The target was the saposin B-type domain of human sphingomyelin phosphodiesterase.

Target sequence: GNLTCPICKGLFTAINLGLKKEPNVARVGSVAIKLCNLLKIAPPAVCQSIVHLFEDDMVEVWRRSVLSPSEACGLLLGSTCGHWD

Starting minibinder sequence: PPLLFFGAGFLIAAIILYALKNPGLSPEQIDKLTDFIKEEAKKENGEELPEEFEEALERFKKDAEAYMEELA

Structure prediction before any mutation:
């Protein structure tokens, strides 16, 4: 809903400021798997499967090499979050 | 800014936002999440993190806690 949009934008701001220097796809996947396991969202094998599925789709996202928090959150949450709310 | 930096942000944000909605995150899990992000940022930036990063992360933490309280 509406409340997740500001959370997403703030999160992307923090990630872009702190993690934007990571150049390696394998490291990106490792960080995401560790996070999935840390939050106990799913069993480890499921976390690996979800991340690997995202890795297969990352080529399309990477073609938009730098996205603002609004643009990234529009892709994640829908077009209303992609424009300034 | 390299494509890989955006890729990491997208996956990380997707996982976090999914967890906030399904099943939701406890205050302890939000603390662990923000600590994890901070530690990963230190690997890239050293022990002294940008003030803007600290502010953005704290804002995220407060907003996530407020969101979870509204759902309760």
């Amino acid at each position: 809903g509406n409340l997740t949009c500001p959370i997403c934008k703030g999160l992307f701001t923090a990630i872009n400021l702190g993690l934007k220097k990571e150049p390696n796809v394998a490291r990106v996947g490792s960080v995401a798997i560790k996070l999935c396991n840390l939050l106990k969202i799913a069993p480890p094998a499921v976390c690996q499967s979800i991340v690997h599925l995202f890795e297969d789709d990352m080529v399309e996202v990477w073609r938009r090499s730098v996205l603002s928090p609004s643009e990234a959150c529009g892709l994640l949450l829908g077009s209303t979050c992609g424009h300034w709310d | 800014p390299p494509l890989l930096f955006f890729g990491a942000g997208f996956l990380i944000a997707a996982i976090i936002l999914y967890a906030l909605k399904n099943p939701g995150l406890s205050p302890e899990q939000i603390d662990k999440l923000t600590d994890f992000i901070k530690e990963e940022a230190k690997k890239e930036n050293g022990e002294e993190l940008p003030e803007e990063f600290e502010e953005a992360l704290e804002r995220f933490k407060k907003d996530a806690e407020a969101y979870m309280e509204e759902l309760a």

Every structure and outcome here was predicted, and none was measured.

## Design 1: A8D+L25Y

A8D+L25Y ranked far worse than its parent, the starting design. In the binder's loops, A8 had rested against target V28 and L25 had grazed target L39. The variant could not be placed reliably, so its contacts were unknown. A charge beside nonpolar V28 may have been costly, but the bulky tyrosine could also have been responsible.

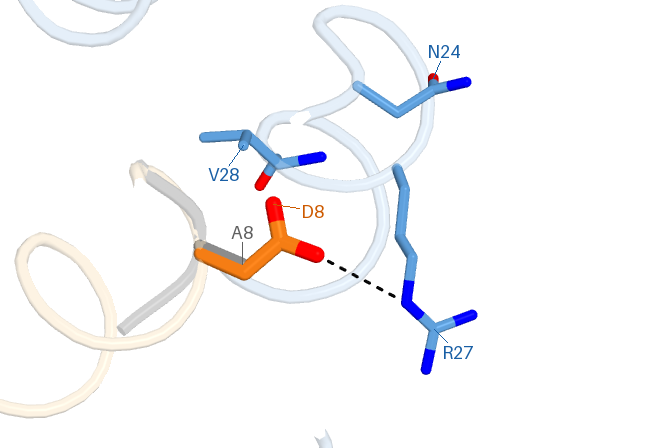
A8D near target N24, R27 and V28, with the old side chain gray, the new one orange and target residues blue. Here and below, any dashes link polar atoms that lie close in one sampled model; the text follows the consensus of the predictions, so the two can differ.

## Design 2: A8G+A13V

A8G+A13V ranked slightly better and became the parent. In the binder's first helix, V13 kept alanine's contacts with target L11 and F12 and also reached L76. Binder G8 only skimmed target V28 and M58. Fuller hydrophobic packing at position 13 was a plausible explanation, though neither substitution was tried alone.

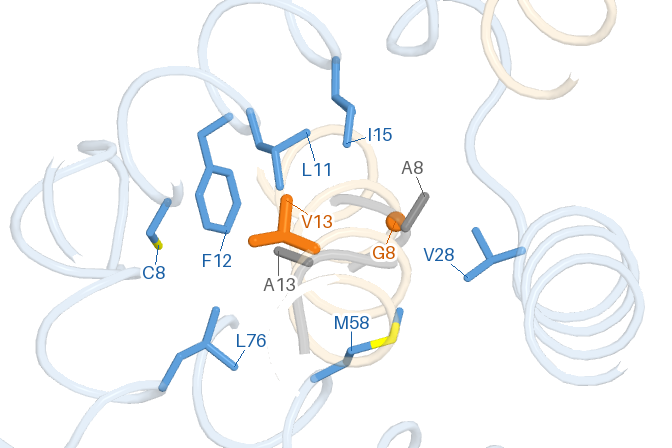
A13V and A8G with target L11, F12, V28, M58 and L76.

## Design 3: P2A+A56G

With P2A+A56G, the design ranked worse and was dropped. Binder loop position 2 had no lasting target contact as either residue. In the third helix, A56 had sat against target A14, whereas glycine only brushed G10 and A14. Both substitutions added backbone freedom, a possible cost.

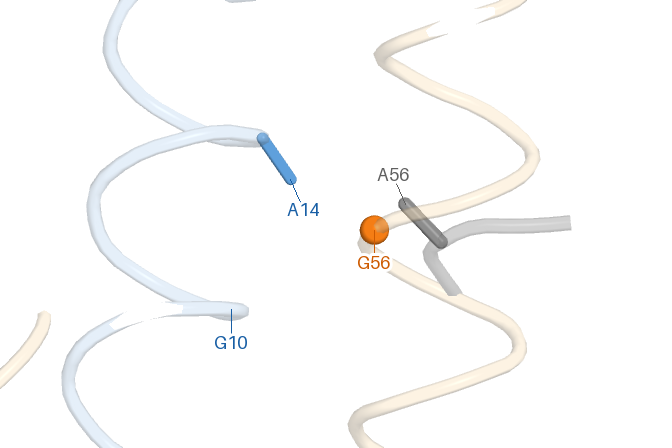
A56G opposite target G10 and A14.

## Design 4: V13T

V13T alone ranked slightly better and was kept. Threonine, similar to valine in shape but bearing a hydroxyl, met the same target residues: L11, F12 and L76. No new hydrogen bond appeared, so the contacts did not explain the gain.

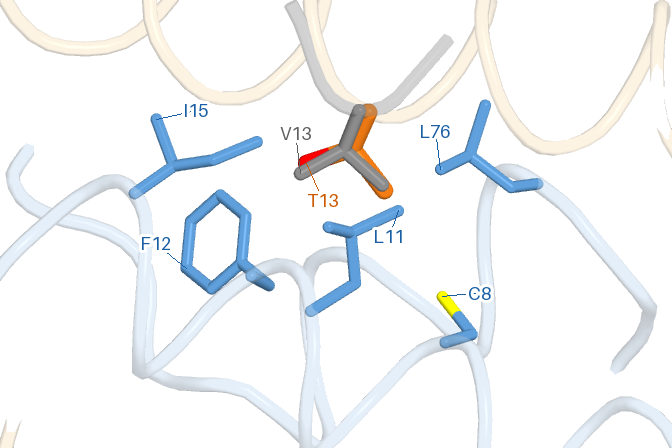
V13T among target C8, L11, F12, I15 and L76.

## Design 5: L17Y+K21I

L17Y+K21I ranked about level with the parent, which stayed. In the binder's first helix, Y17 extended leucine's contact with target C8 to T4 and L77, while I21 nearly lost lysine's contact with target T4. These changes may have offset each other.

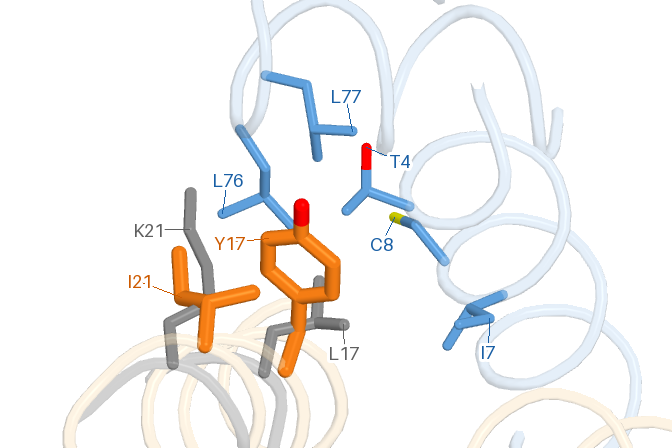
L17Y and K21I near target T4, C8 and L77.

## Design 6: I16F+A41T+E44P

The combination I16F+A41T+E44P ranked far worse and was discarded. No dependable binding arrangement emerged. In the parent, binder I16 lay against target L11 and L35, binder A41 met target G18, and binder E44 touched target L19 and formed a salt bridge with R27. The larger side chains may have crowded the interface, while proline removed a charge and may have distorted the second helix. The blame could not be divided.

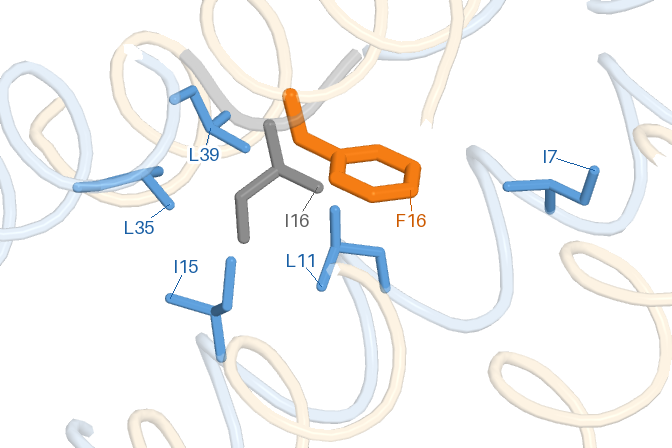
I16F among target L11, I15, L35 and L39.

## Design 7: F6H+F10L+I16V

F6H+F10L+I16V ranked better, and all three were carried forward. Binder loop residue 6 traded target L67 for light contact with F12, N16, K20 and V66. In the first helix, L10 retained target A72 and L76, lost L75 and gained F12 and L67. Binder V16 kept target L11 but lost L35. Smaller side chains may have seated the helix more comfortably, though no single substitution could be credited.

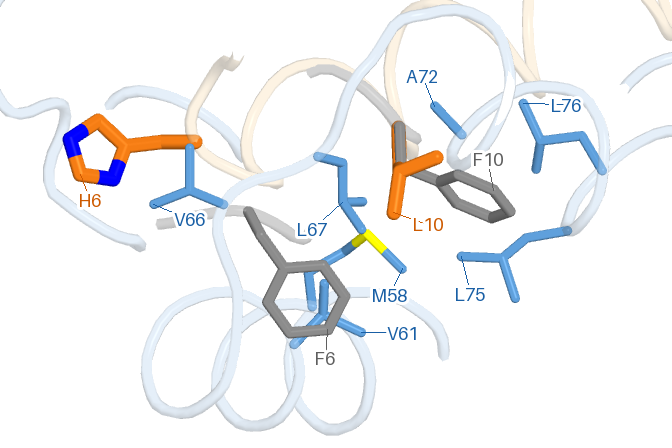
F10L and F6H with target V66, L67, A72, L75 and L76.

## Design 8: P23K

P23K ranked slightly better, giving a new parent. Proline, at the end of the binder's first helix, had made no consistent target contact. Lysine lay along target K40 and I41 and hydrogen-bonded to the K40 backbone. Its long, flexible side chain probably helped by reaching this target loop.

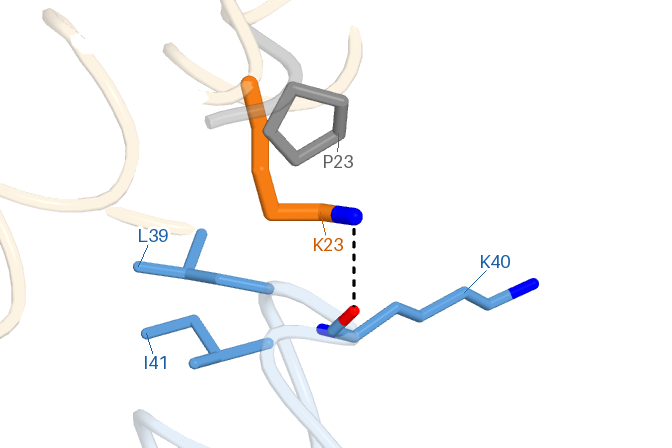
P23K beside target L39, K40 and I41.

## Design 9: L3F+A56G

The ranking hardly moved with L3F+A56G, and neither was kept. Binder L3 had had no regular partner, whereas F3 reached target N16, V66, L67 and S68. Binder G56 again loosened the contact with target A14. The added loop contacts either mattered little or were balanced by the glycine.

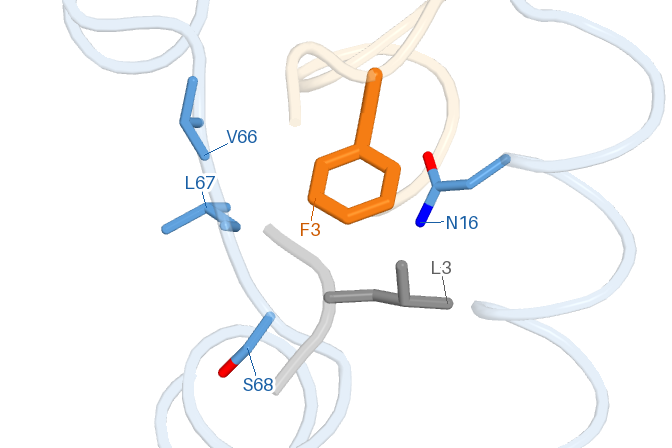
L3F near target N16, V66, L67 and S68, with the old binder overlaid on the new pose.

## Design 10: A66Y

A66Y ranked about the same as the parent and was not adopted. Tyrosine in the binder's third helix turned a glancing contact with target L3 into a full one, but binder K23 lost its hydrogen bond to target K40. Covering more of this edge brought no net predicted benefit.

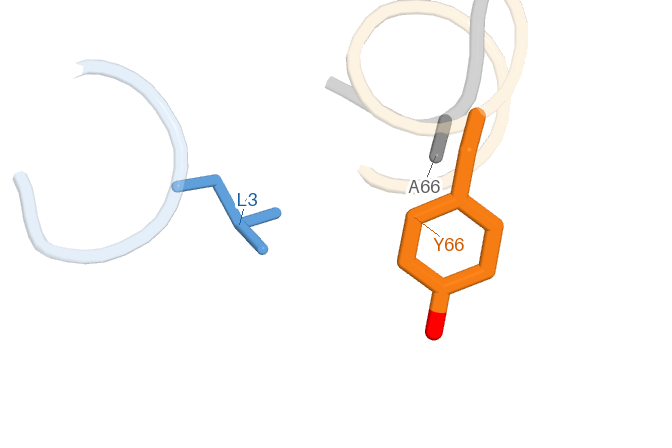
A66Y next to target L3.

## Design 11: L33T+E44D+A56G

L33T+E44D+A56G left the ranking essentially unchanged, so the parent stood. In the binder's second helix, T33 only grazed target L35, against which leucine had rested. Binder D44 kept target K21, lost L19 and gained a salt bridge with R27, while binder G56 had little hold on target A14. The charge pairing may have compensated for thinner hydrophobic packing.

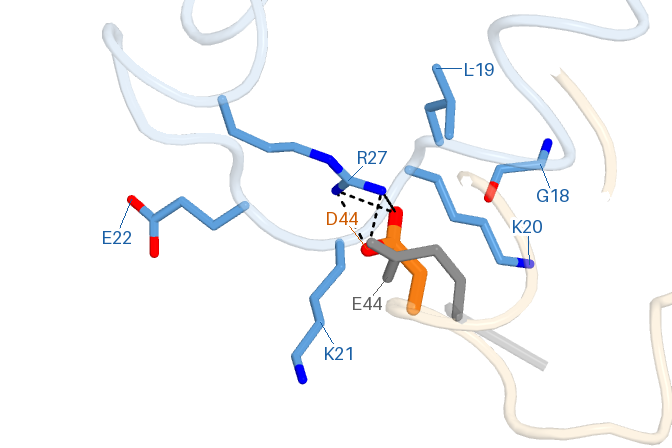
E44D with target L19, K21, E22 and R27.

## Design 12: L4F+D63F

The pair L4F+D63F ranked on a par with the parent and was set aside. Binder loop residue 4 moved from the fringe of target L67 onto K20. In the third helix, F63 added target P6 to aspartate's contact with I7. The contacts did not reveal why the extra aromatic surface made so little difference.

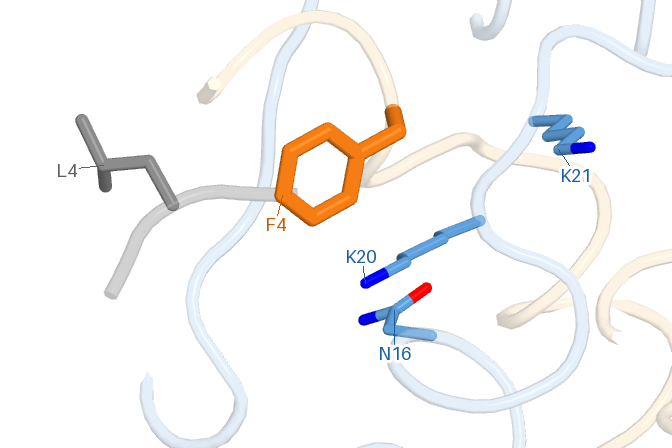
L4F near target N16, K20 and K21, with the old binder superimposed on the new pose.

## Design 13: F5N+I12P

F5N+I12P ranked slightly better, and both were retained. Binder F5 had only skirted target N16, S65 and L67, whereas N5 settled against target L67 and S68, with a backbone-to-backbone hydrogen bond to L67. Binder P12 kept isoleucine's contacts with target I15 and V31 and added V28. Binder H6 also gained hydrogen bonds to target N16. Proline is often tolerated in a helix's first turn, and together the substitutions may have organized the preceding loop.

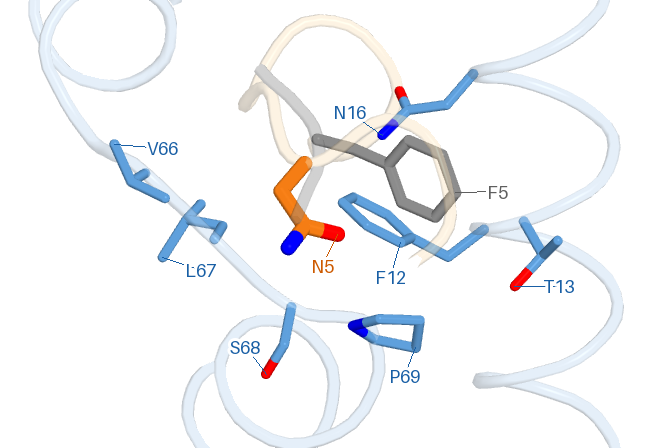
F5N with target N16, V66, L67 and S68.

## Design 14: L10W+E40S+Y67H

L10W+E40S+Y67H ranked roughly even with the parent and was not kept. Binder residue 10 shifted from target W62, A72 and L76 to D57, M58 and V61. Binder S40 gave up glutamate's salt bridge with target R27 and contact with V31, and binder H67 held target L3 and I7 but lost T4. Either the lost contacts were dispensable or tryptophan made up for them.

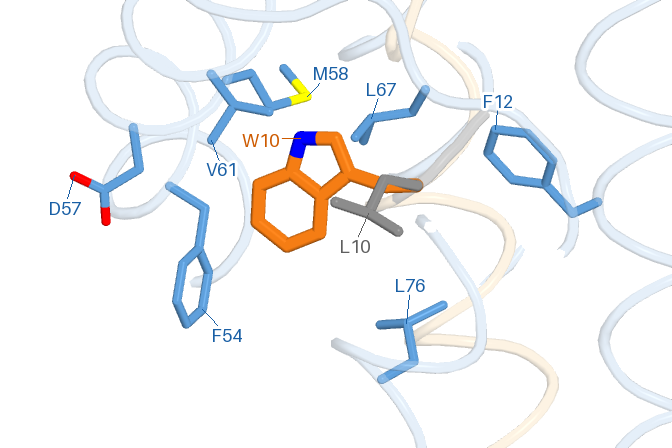
L10W among target D57, M58, V61 and L76.

## What the predictions favored

Design 13 was the best overall, ranking far better than the start, with a moderately confident predicted interface. It carried F5N+F6H+A8G+F10L+I12P+A13T+I16V+P23K.

Final sequence: PPLLNHGGGLLPTAIVLYALKNKGLSPEQIDKLTDFIKEEAKKENGEELPEEFEEALERFKKDAEAYMEELA

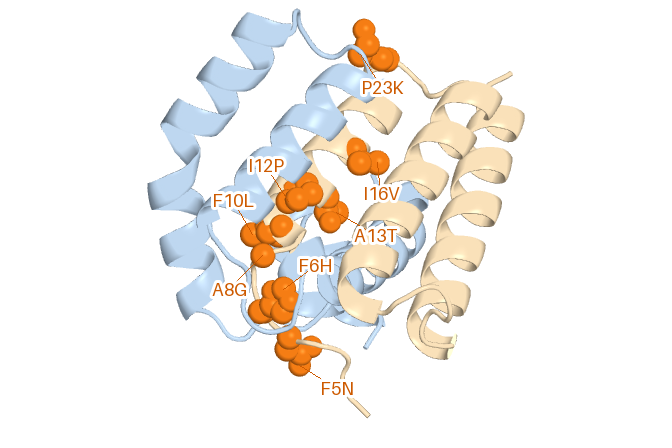
The final complex, with the target pale blue, the binder pale orange and side chains differing from the start as orange spheres.

The predictions favored a largely hydrophobic first helix with modest side chains at its center. Binder L10, T13 and A14 gathered around target L76, binder P12 met target I15, V28 and V31, and binder I15, V16 and A19 together covered target L35, L39 and I41. The other helices supplied aromatics: F36 against target V31 and L35, F53 against target A14 and L17, and F60 and Y67 against target I7.

Polar residues suited the margins, with binder N5 beside target L67, H6 bonded to target N16, K23 reaching target I41, and acidic E40 and E44 paired with target R27. Only V13T and P23K improved the ranking in isolation, each slightly.

Added aromatic bulk at binder positions 3, 4, 10, 17, 63 or 66 came with no net gain, and no design with G56 improved. The predictions argued most strongly against A8D+L25Y and I16F+A41T+E44P. Although their effects were not separated, these suggested avoiding charge beside target V28, bulk at binder position 16 and proline in the second helix.